# Side chains at the interface of a CutC minibinder

The starting design was a 90-residue minibinder directed at the copper homeostasis protein CutC from Actinomycetes, possibly a single domain of it.

Target sequence: MSGPAPSPLALEIAVTGPAGARVARDGGADRVELCSALELGGVTPSQGLVEAVAAVGPPVQVLIRCRPGDFVYDADEIALMVREEHHVVGAGAGGDDVGAHTERGTLDTQALRRLVAAAHEAAATAGRPVQVSL

Starting binder: MRVIVPLSKEQLQKLFELHRRVKENPSEETKKAFYDYVKELVVKYFKEKGLDKEILEEILDKLDKGEGEDFISFSGGVIDEDVNDNFYFN

Here is the predicted structure of the unmutated complex.
């Protein structure tokens, strides 16, 4: 209608393994998002799966979600997901996707700060930048 | 909020083609074709799932401004042959 079109949307394709990652790569995706158990809404994939998908080529965002169900996590679950972030970044992830809610359904900003901090710590350990998506 | 839009194989192939055309020839016409299709996919998904219309309008407005990256990723379709699905895209 008016003016030129905006810059193109970066194209991210959700995948569950190397075969899907190759399809995304060959189609020209800018990155992939990797999870396991998609039929349950997705959970954190294994370190070996992260390694295999990272080797395909496109940058990999890894879902960090320790269990299906809601996003209202207790302290042990947050600690578990902090550990998962370190493992997936160490396995070659270019970043991760995190989420947490309060019991009232609002953003759990304290939990999210911990998860974001863990991603940055993992990046420092790996010597690579990472991207965190909330 | 992150929104994952599932796509059929045909929708994914078309999305890839339109995206590639923008990368190869960034012009008003190629970008519009890509964004129009992205908007079509998002509208269809929200309608099918009965999702919040006010959220949809916010997403469409951000797409018109080139800010949709924060809200949308895509998944591919299921390869439908009554076996397992080799493409789970969210």
């Amino acid at each position: 209608m008016s003016g030129p079109a905006p810059s193109p949307l970066a194209l991210e394709i959700a995948v569950t393994g190397p075969a899907g990652a190759r399809v995304a790569r060959d189609g020209g995706a800018d990155r992939v998002e990797l999870c396991s158990a998609l039929e349950l809404g997705g959970v954190t994939p294994s370190q070996g799966l992260v390694e295999a998908v990272a080797a395909v080529g496109p940058p990999v965002q890894v879902l960090i979600r320790c269990r299906p169900g809601d996003f209202v996590y207790d302290a042990d679950e947050i600690a578990l997901m902090v550990r998962e972030e370190h493992h997936v970044v160490g396995a070659g992830a270019g970043g991760d996707d995190v989420g947490a809610h309060t019991e009232r359904g609002t953003l759990d900003t304290q939990a999210l700060r911990r998860l974001v901090a863990a991603a940055h710590e993992a990046a420092a350990t790996a010597g690579r930048p990472v991207q965190v998506s909330l | 909020m992150r929104v994952i839009v599932p796509l059929s194989k045909e929708q994914l192939q078309k999305l890839f083609e339109l995206h590639r055309r923008v990368k190869e020839n960034p012009s008003e016409e190629t970008k519009k074709a890509f964004y129009d299709y992205v908007k079509e996919l998002v509208v269809k998904y929200f309608k099918e799932k009965g999702l919040d219309k006010e959220i949809l309008e916010e997403i469409l407005d951000k797409l018109d401004k080139g800010e949709g990256e924060d809200f949308i990723s895509f998944s591919g379709g299921v390869i439908d042959e009554d076996v397992n699905d080799n493409f789970y895209f969210n």

The binder's first helix laid L15, F16 and H19 against target L11, while F34 and Y35 of its second helix covered target L9. On its second strand, F74 also touched target L11 and made backbone hydrogen bonds to target E12 and A14. Binder R2 and K23 formed salt bridges with target E12 and D30, respectively.

All structures and effects described here came from computer prediction, not measurement. Every mutation was made in the binder, on the running best.

## The second strand and nearby loops

With D64N, S75M and F89Y, binding was predicted to be better, and this design became the running best. S75 had only grazed target A14, whereas the longer, nonpolar M75 lay against both A14 and L38 as the binder repositioned. Positions 64 and 89 had no lasting contact before or after. Methionine was the plausible contributor, though it was not isolated.

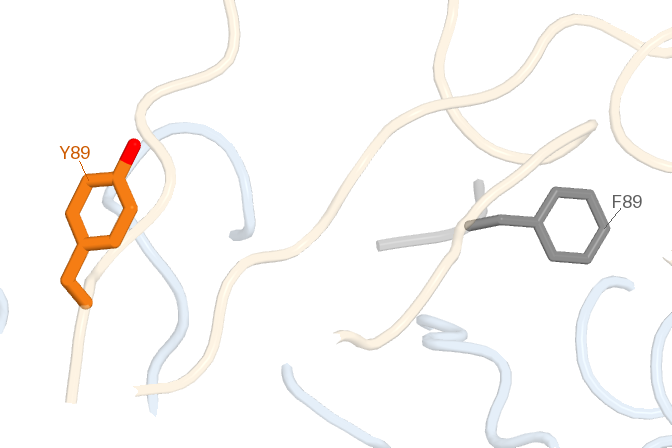
F89Y, with no target residue near enough to draw; in close-ups, old side chains are gray, new ones orange and target residues blue. Throughout, dashed lines are the polar contacts of just the one model drawn; the description keeps to bonds found in a majority of the models.

Given P26K, Y35E and F74I, the model expected diminished binding. E35 gave up tyrosine's contact with target L9, and I74 lacked the backbone bonds to target E12 and A14. Position 26 stayed off the interface. Either lost ring could have mattered.

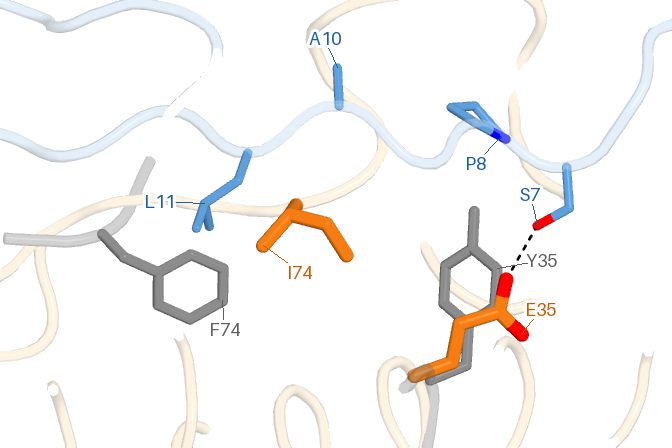
F74I and Y35E, with target S7, P8, A10 and L11.

Following E69M, the modelled complex showed improved binding, and the mutation was kept. Glutamate had rested on target A10; methionine reached L11, a greasy neighbor that probably suited an uncharged chain. The binder also moved, letting Y35 hydrogen-bond to the backbone of target P8 and Y89 touch target L63.

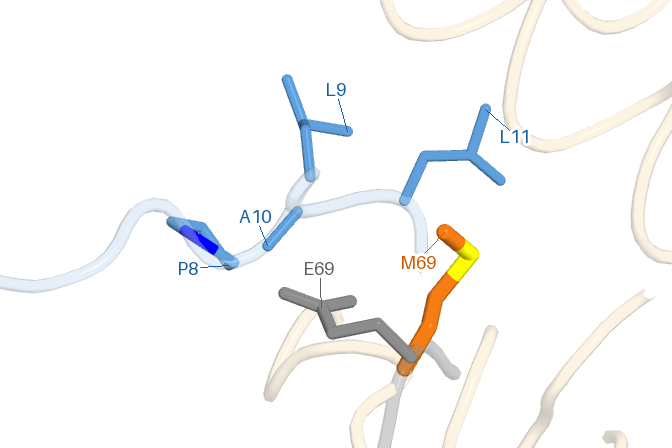
E69M, with target P8, L9, A10 and L11.

In silico, the affinity of the G66V, E67M and M75Y design declined relative to the running best. Y75 kept target A14 but lost L38, perhaps because a rigid ring could not follow methionine's path. Both loop positions also lost their faint contact with target P8.

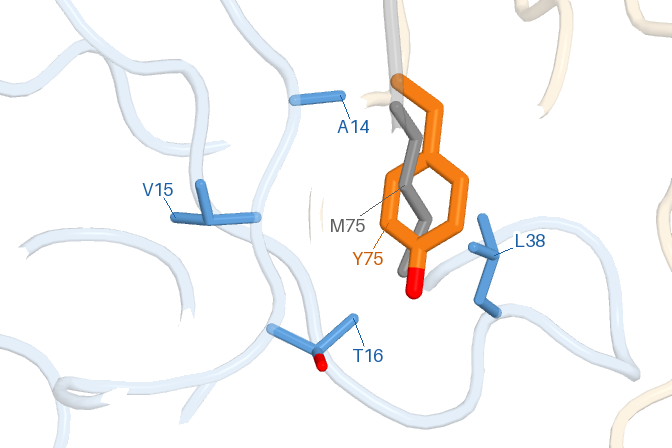
M75Y, with target A14, V15, T16 and L38.

The prediction for M75V alone was a loss. Valine no longer reached target L38 and merely brushed E12 and A14. The binder shifted, and its K31 and Y35 lost contacts with target L9 and P8. A short, branched side chain apparently could not span this site.

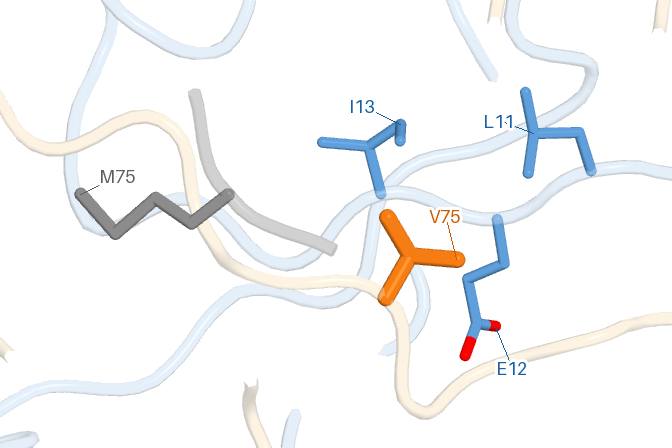
M75V, with target L11, E12 and I13.

With N90M, binding was likely to be comparable, so the running best stood. The binder's terminal residue traded target F71 for target D97 and V98, an exchange with no evident net benefit.

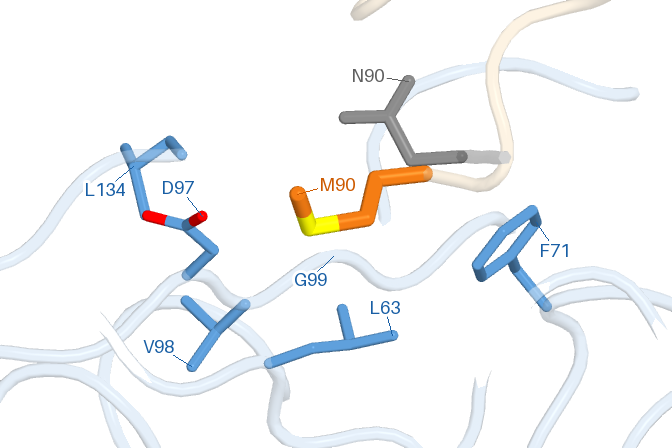
N90M, with target L63, F71, D97, V98, G99 and L134.

Given M75L, D82L and Y89A, the model expected weaker binding. Leucine preserved the contacts with target A14 and L38, and position 82 remained free. Alanine, however, lost Y89's hydrogen bond to target E33 and its contact with L63, while binder M69 left target L11. The decline therefore could not be pinned on leucine at 75.

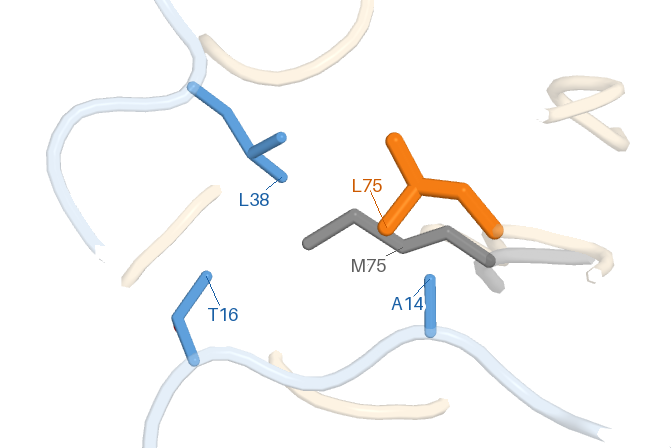
M75L, with target A14, T16 and L38.

## Around target L11 and E12

Following L15H, Y35W and M69I, the modelled complex showed greatly impaired binding. H15 still met target L11, but with a more polar ring. W35 kept target L9 without tyrosine's hydrogen bond to P8, and I69 lost L11. Binder F74 also came away from L11, suggesting that the hydrophobic cluster had loosened.

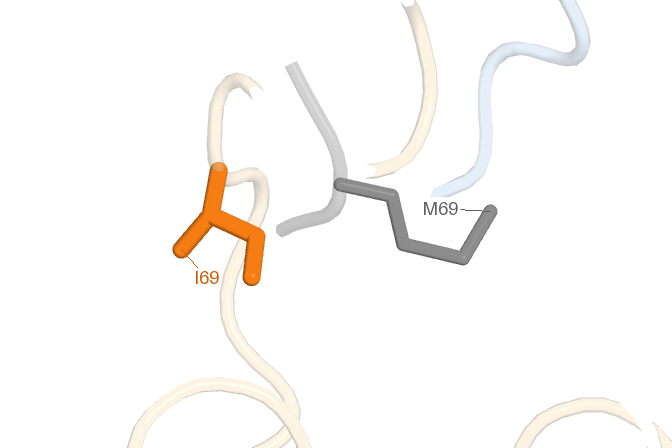
M69I, with no target residue near enough to draw.

For F74I alone, computed affinity fell below the running best. Isoleucine held neither target L11 nor the backbone bonds to E12 and A14, and binder L15 lost L11 as well. Since those bonds involve no side-chain atoms, the phenyl ring probably helped by holding the strand in place.

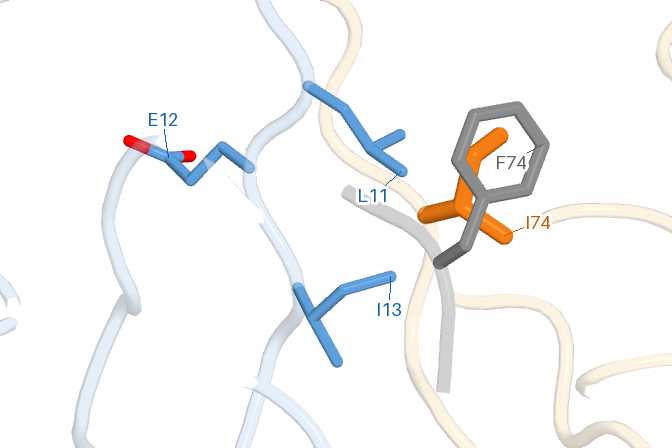
F74I, with target L11, E12 and I13.

The prediction for V22I, S73D and D82N was a loss. I22 touched target L9 as valine had, and position 82 stayed out of contact. S73 had hydrogen-bonded to target E33, whereas aspartate put a negative charge beside both E12 and E33. Repulsion was the likeliest explanation.

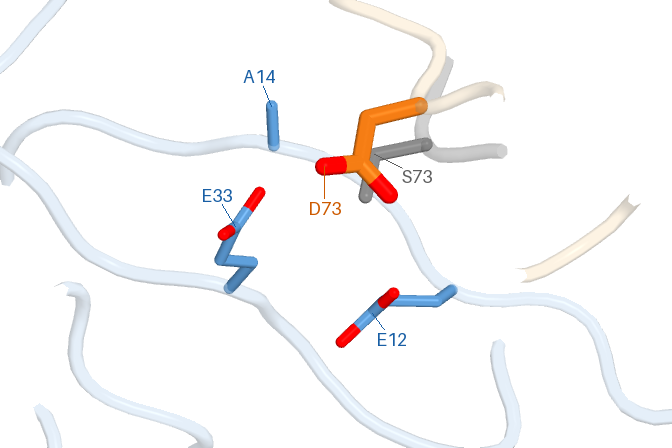
S73D, with target E12, A14 and E33.

## The loops and the strand pairing

With F71E, I79D and V83D, binding was predicted to be better, and all three were carried forward. None of the new acids held a target contact, and of the old residues only V83 had grazed the target, at E39. Binder M69 moved from target L11 to P8. Carboxylates generally suit exposed loops better than hydrophobic groups do, but the contacts did not explain the gain.

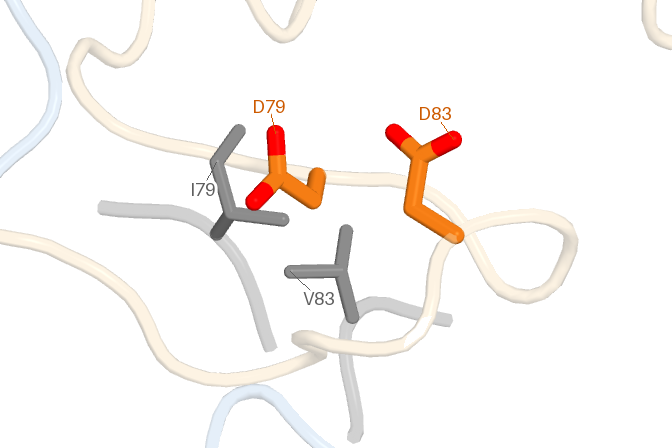
V83D and I79D, with no target residue near enough to draw.

Given Y35L, I72V and N90S, the model expected essentially unaltered binding, and the design was not adopted. L35 kept target L9 without the hydrogen bond to P8, so that bond looked dispensable here. Position 72 still skimmed target E12, and position 90 touched nothing either way. Binder M69 gained target L9, while H19 and V22 lost their contacts with it.

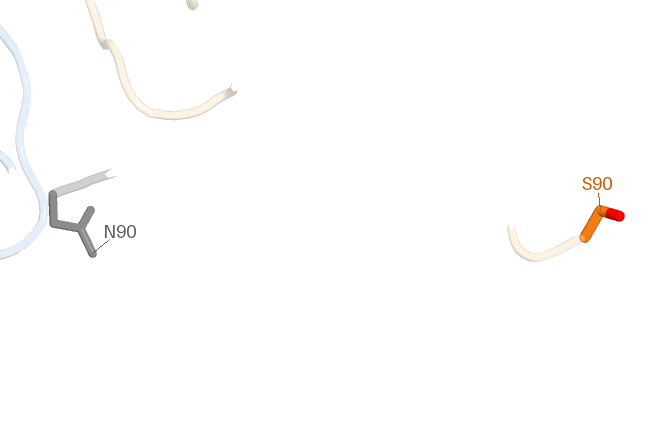
N90S, with no target residue near enough to draw.

Following F74A, the modelled complex showed severely impaired binding. Alanine retained the backbone bond to target A14 but lost the one to E12, along with the contact with L11. Binder I4, K31 and Y35 also lost contacts as the binder moved. As with isoleucine, removing the ring seemed to unsettle much more than one position.

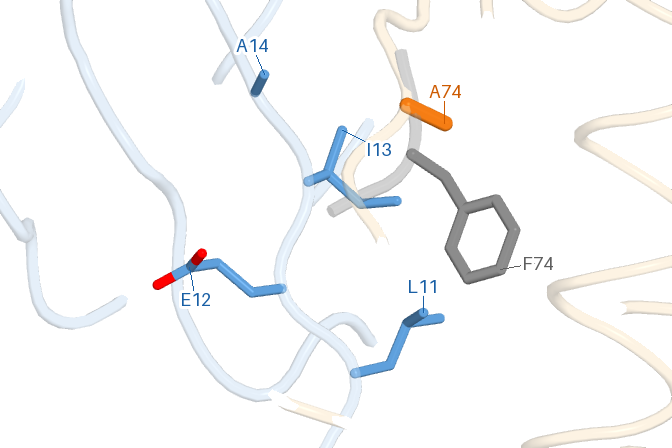
F74A, with target L11, E12, I13 and A14.

## The helices and the acidic patch

In silico, the affinity of the F16L, H19N and V22A design fell far below the running best. L16 kept target I13 and G27 but lost L11. N19 still touched L11, but exchanged hydrogen bonds with target D30 and the L9 backbone for one to the G28 backbone. A22 scarcely reached L9. Shrinking three side chains probably left this helix face underfilled.

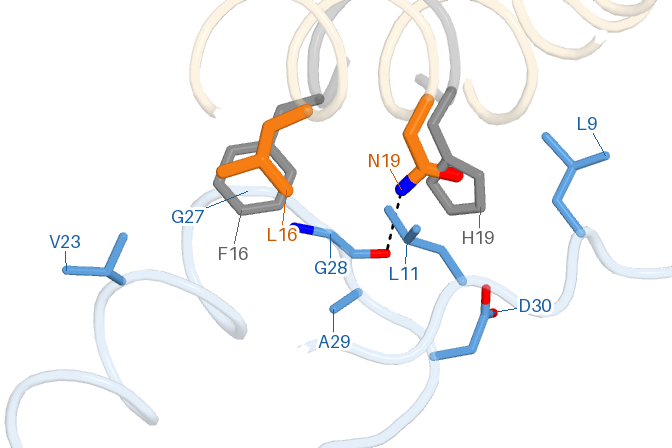
F16L and H19N, with target L9, L11, V23, G27, G28, A29 and D30.

The prediction for F34L, G66D and N90F was a loss. Leucine only brushed target L9, which the larger F34 had covered. Position 66 remained marginal at target P8, position 90 stayed free, and binder M69 lost P8. Thinner hydrophobic contact was a plausible cause.

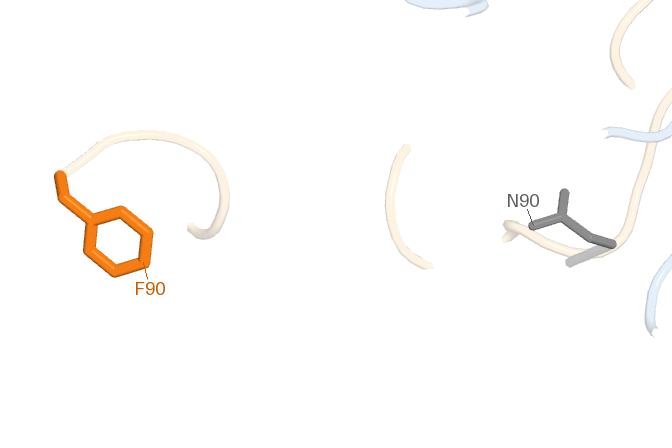
N90F, with no target residue near enough to draw.

With R2E, L15Q and F34R, binding was likely to be far poorer. R2 had formed salt bridges with target E12, E33 and D97; glutamate faced all three with their own charge. Q15 hardly touched target L11. R34 kept target L9 and bonded to its backbone, but binder H19 and V22 lost their hold there. Charge reversal was the clearest suspect, although it was not tested alone.

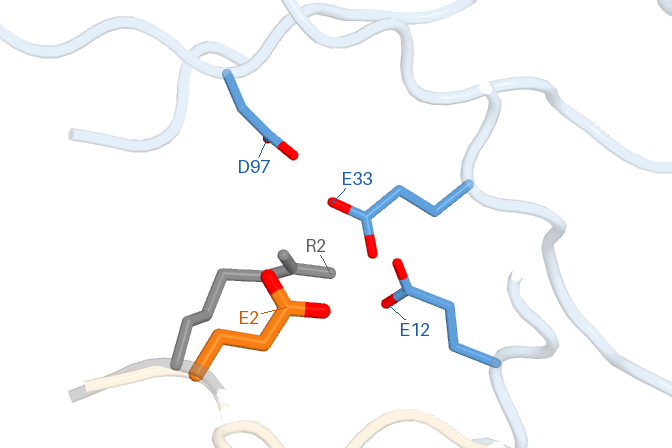
R2E, with target E12, E33 and D97.

## What the predictions favor against CutC

The best design overall carried D64N, E69M, F71E, S75M, I79D, V83D and F89Y. It was predicted to bind far better than the start, with a confidently modelled interface.

Final binder: MRVIVPLSKEQLQKLFELHRRVKENPSEETKKAFYDYVKELVVKYFKEKGLDKEILEEILDKLNKGEGMDEISFMGGVDDEDDNDNFYYN

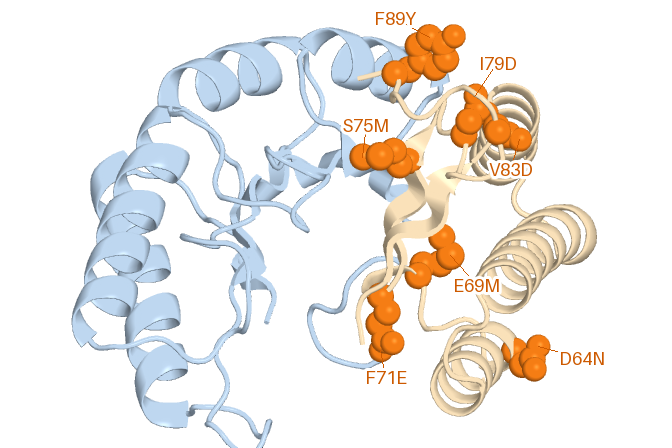
The whole final complex, with the target pale blue, the binder pale orange and side chains that differ from the start as orange spheres.

The predictions favored a hydrophobic surface around target L9 and L11, joined to a strand paired with target E12 and A14. Single mutations gave the firmest support: phenylalanine over isoleucine or alanine at binder position 74, methionine over valine at 75 to reach target L38, and methionine over glutamate at 69.

Combined mutations suggested keeping L15, F16, V22 and F34 nonpolar and no smaller, H19 for its hydrogen bonds, and tyrosine or leucine at 35. Target acids were matched by binder R2, K23 and the neutral S73, although K23 was never varied. The predictions argued against acids at 2 or 73, while accepting them at the noncontacting loop positions 71, 79 and 83.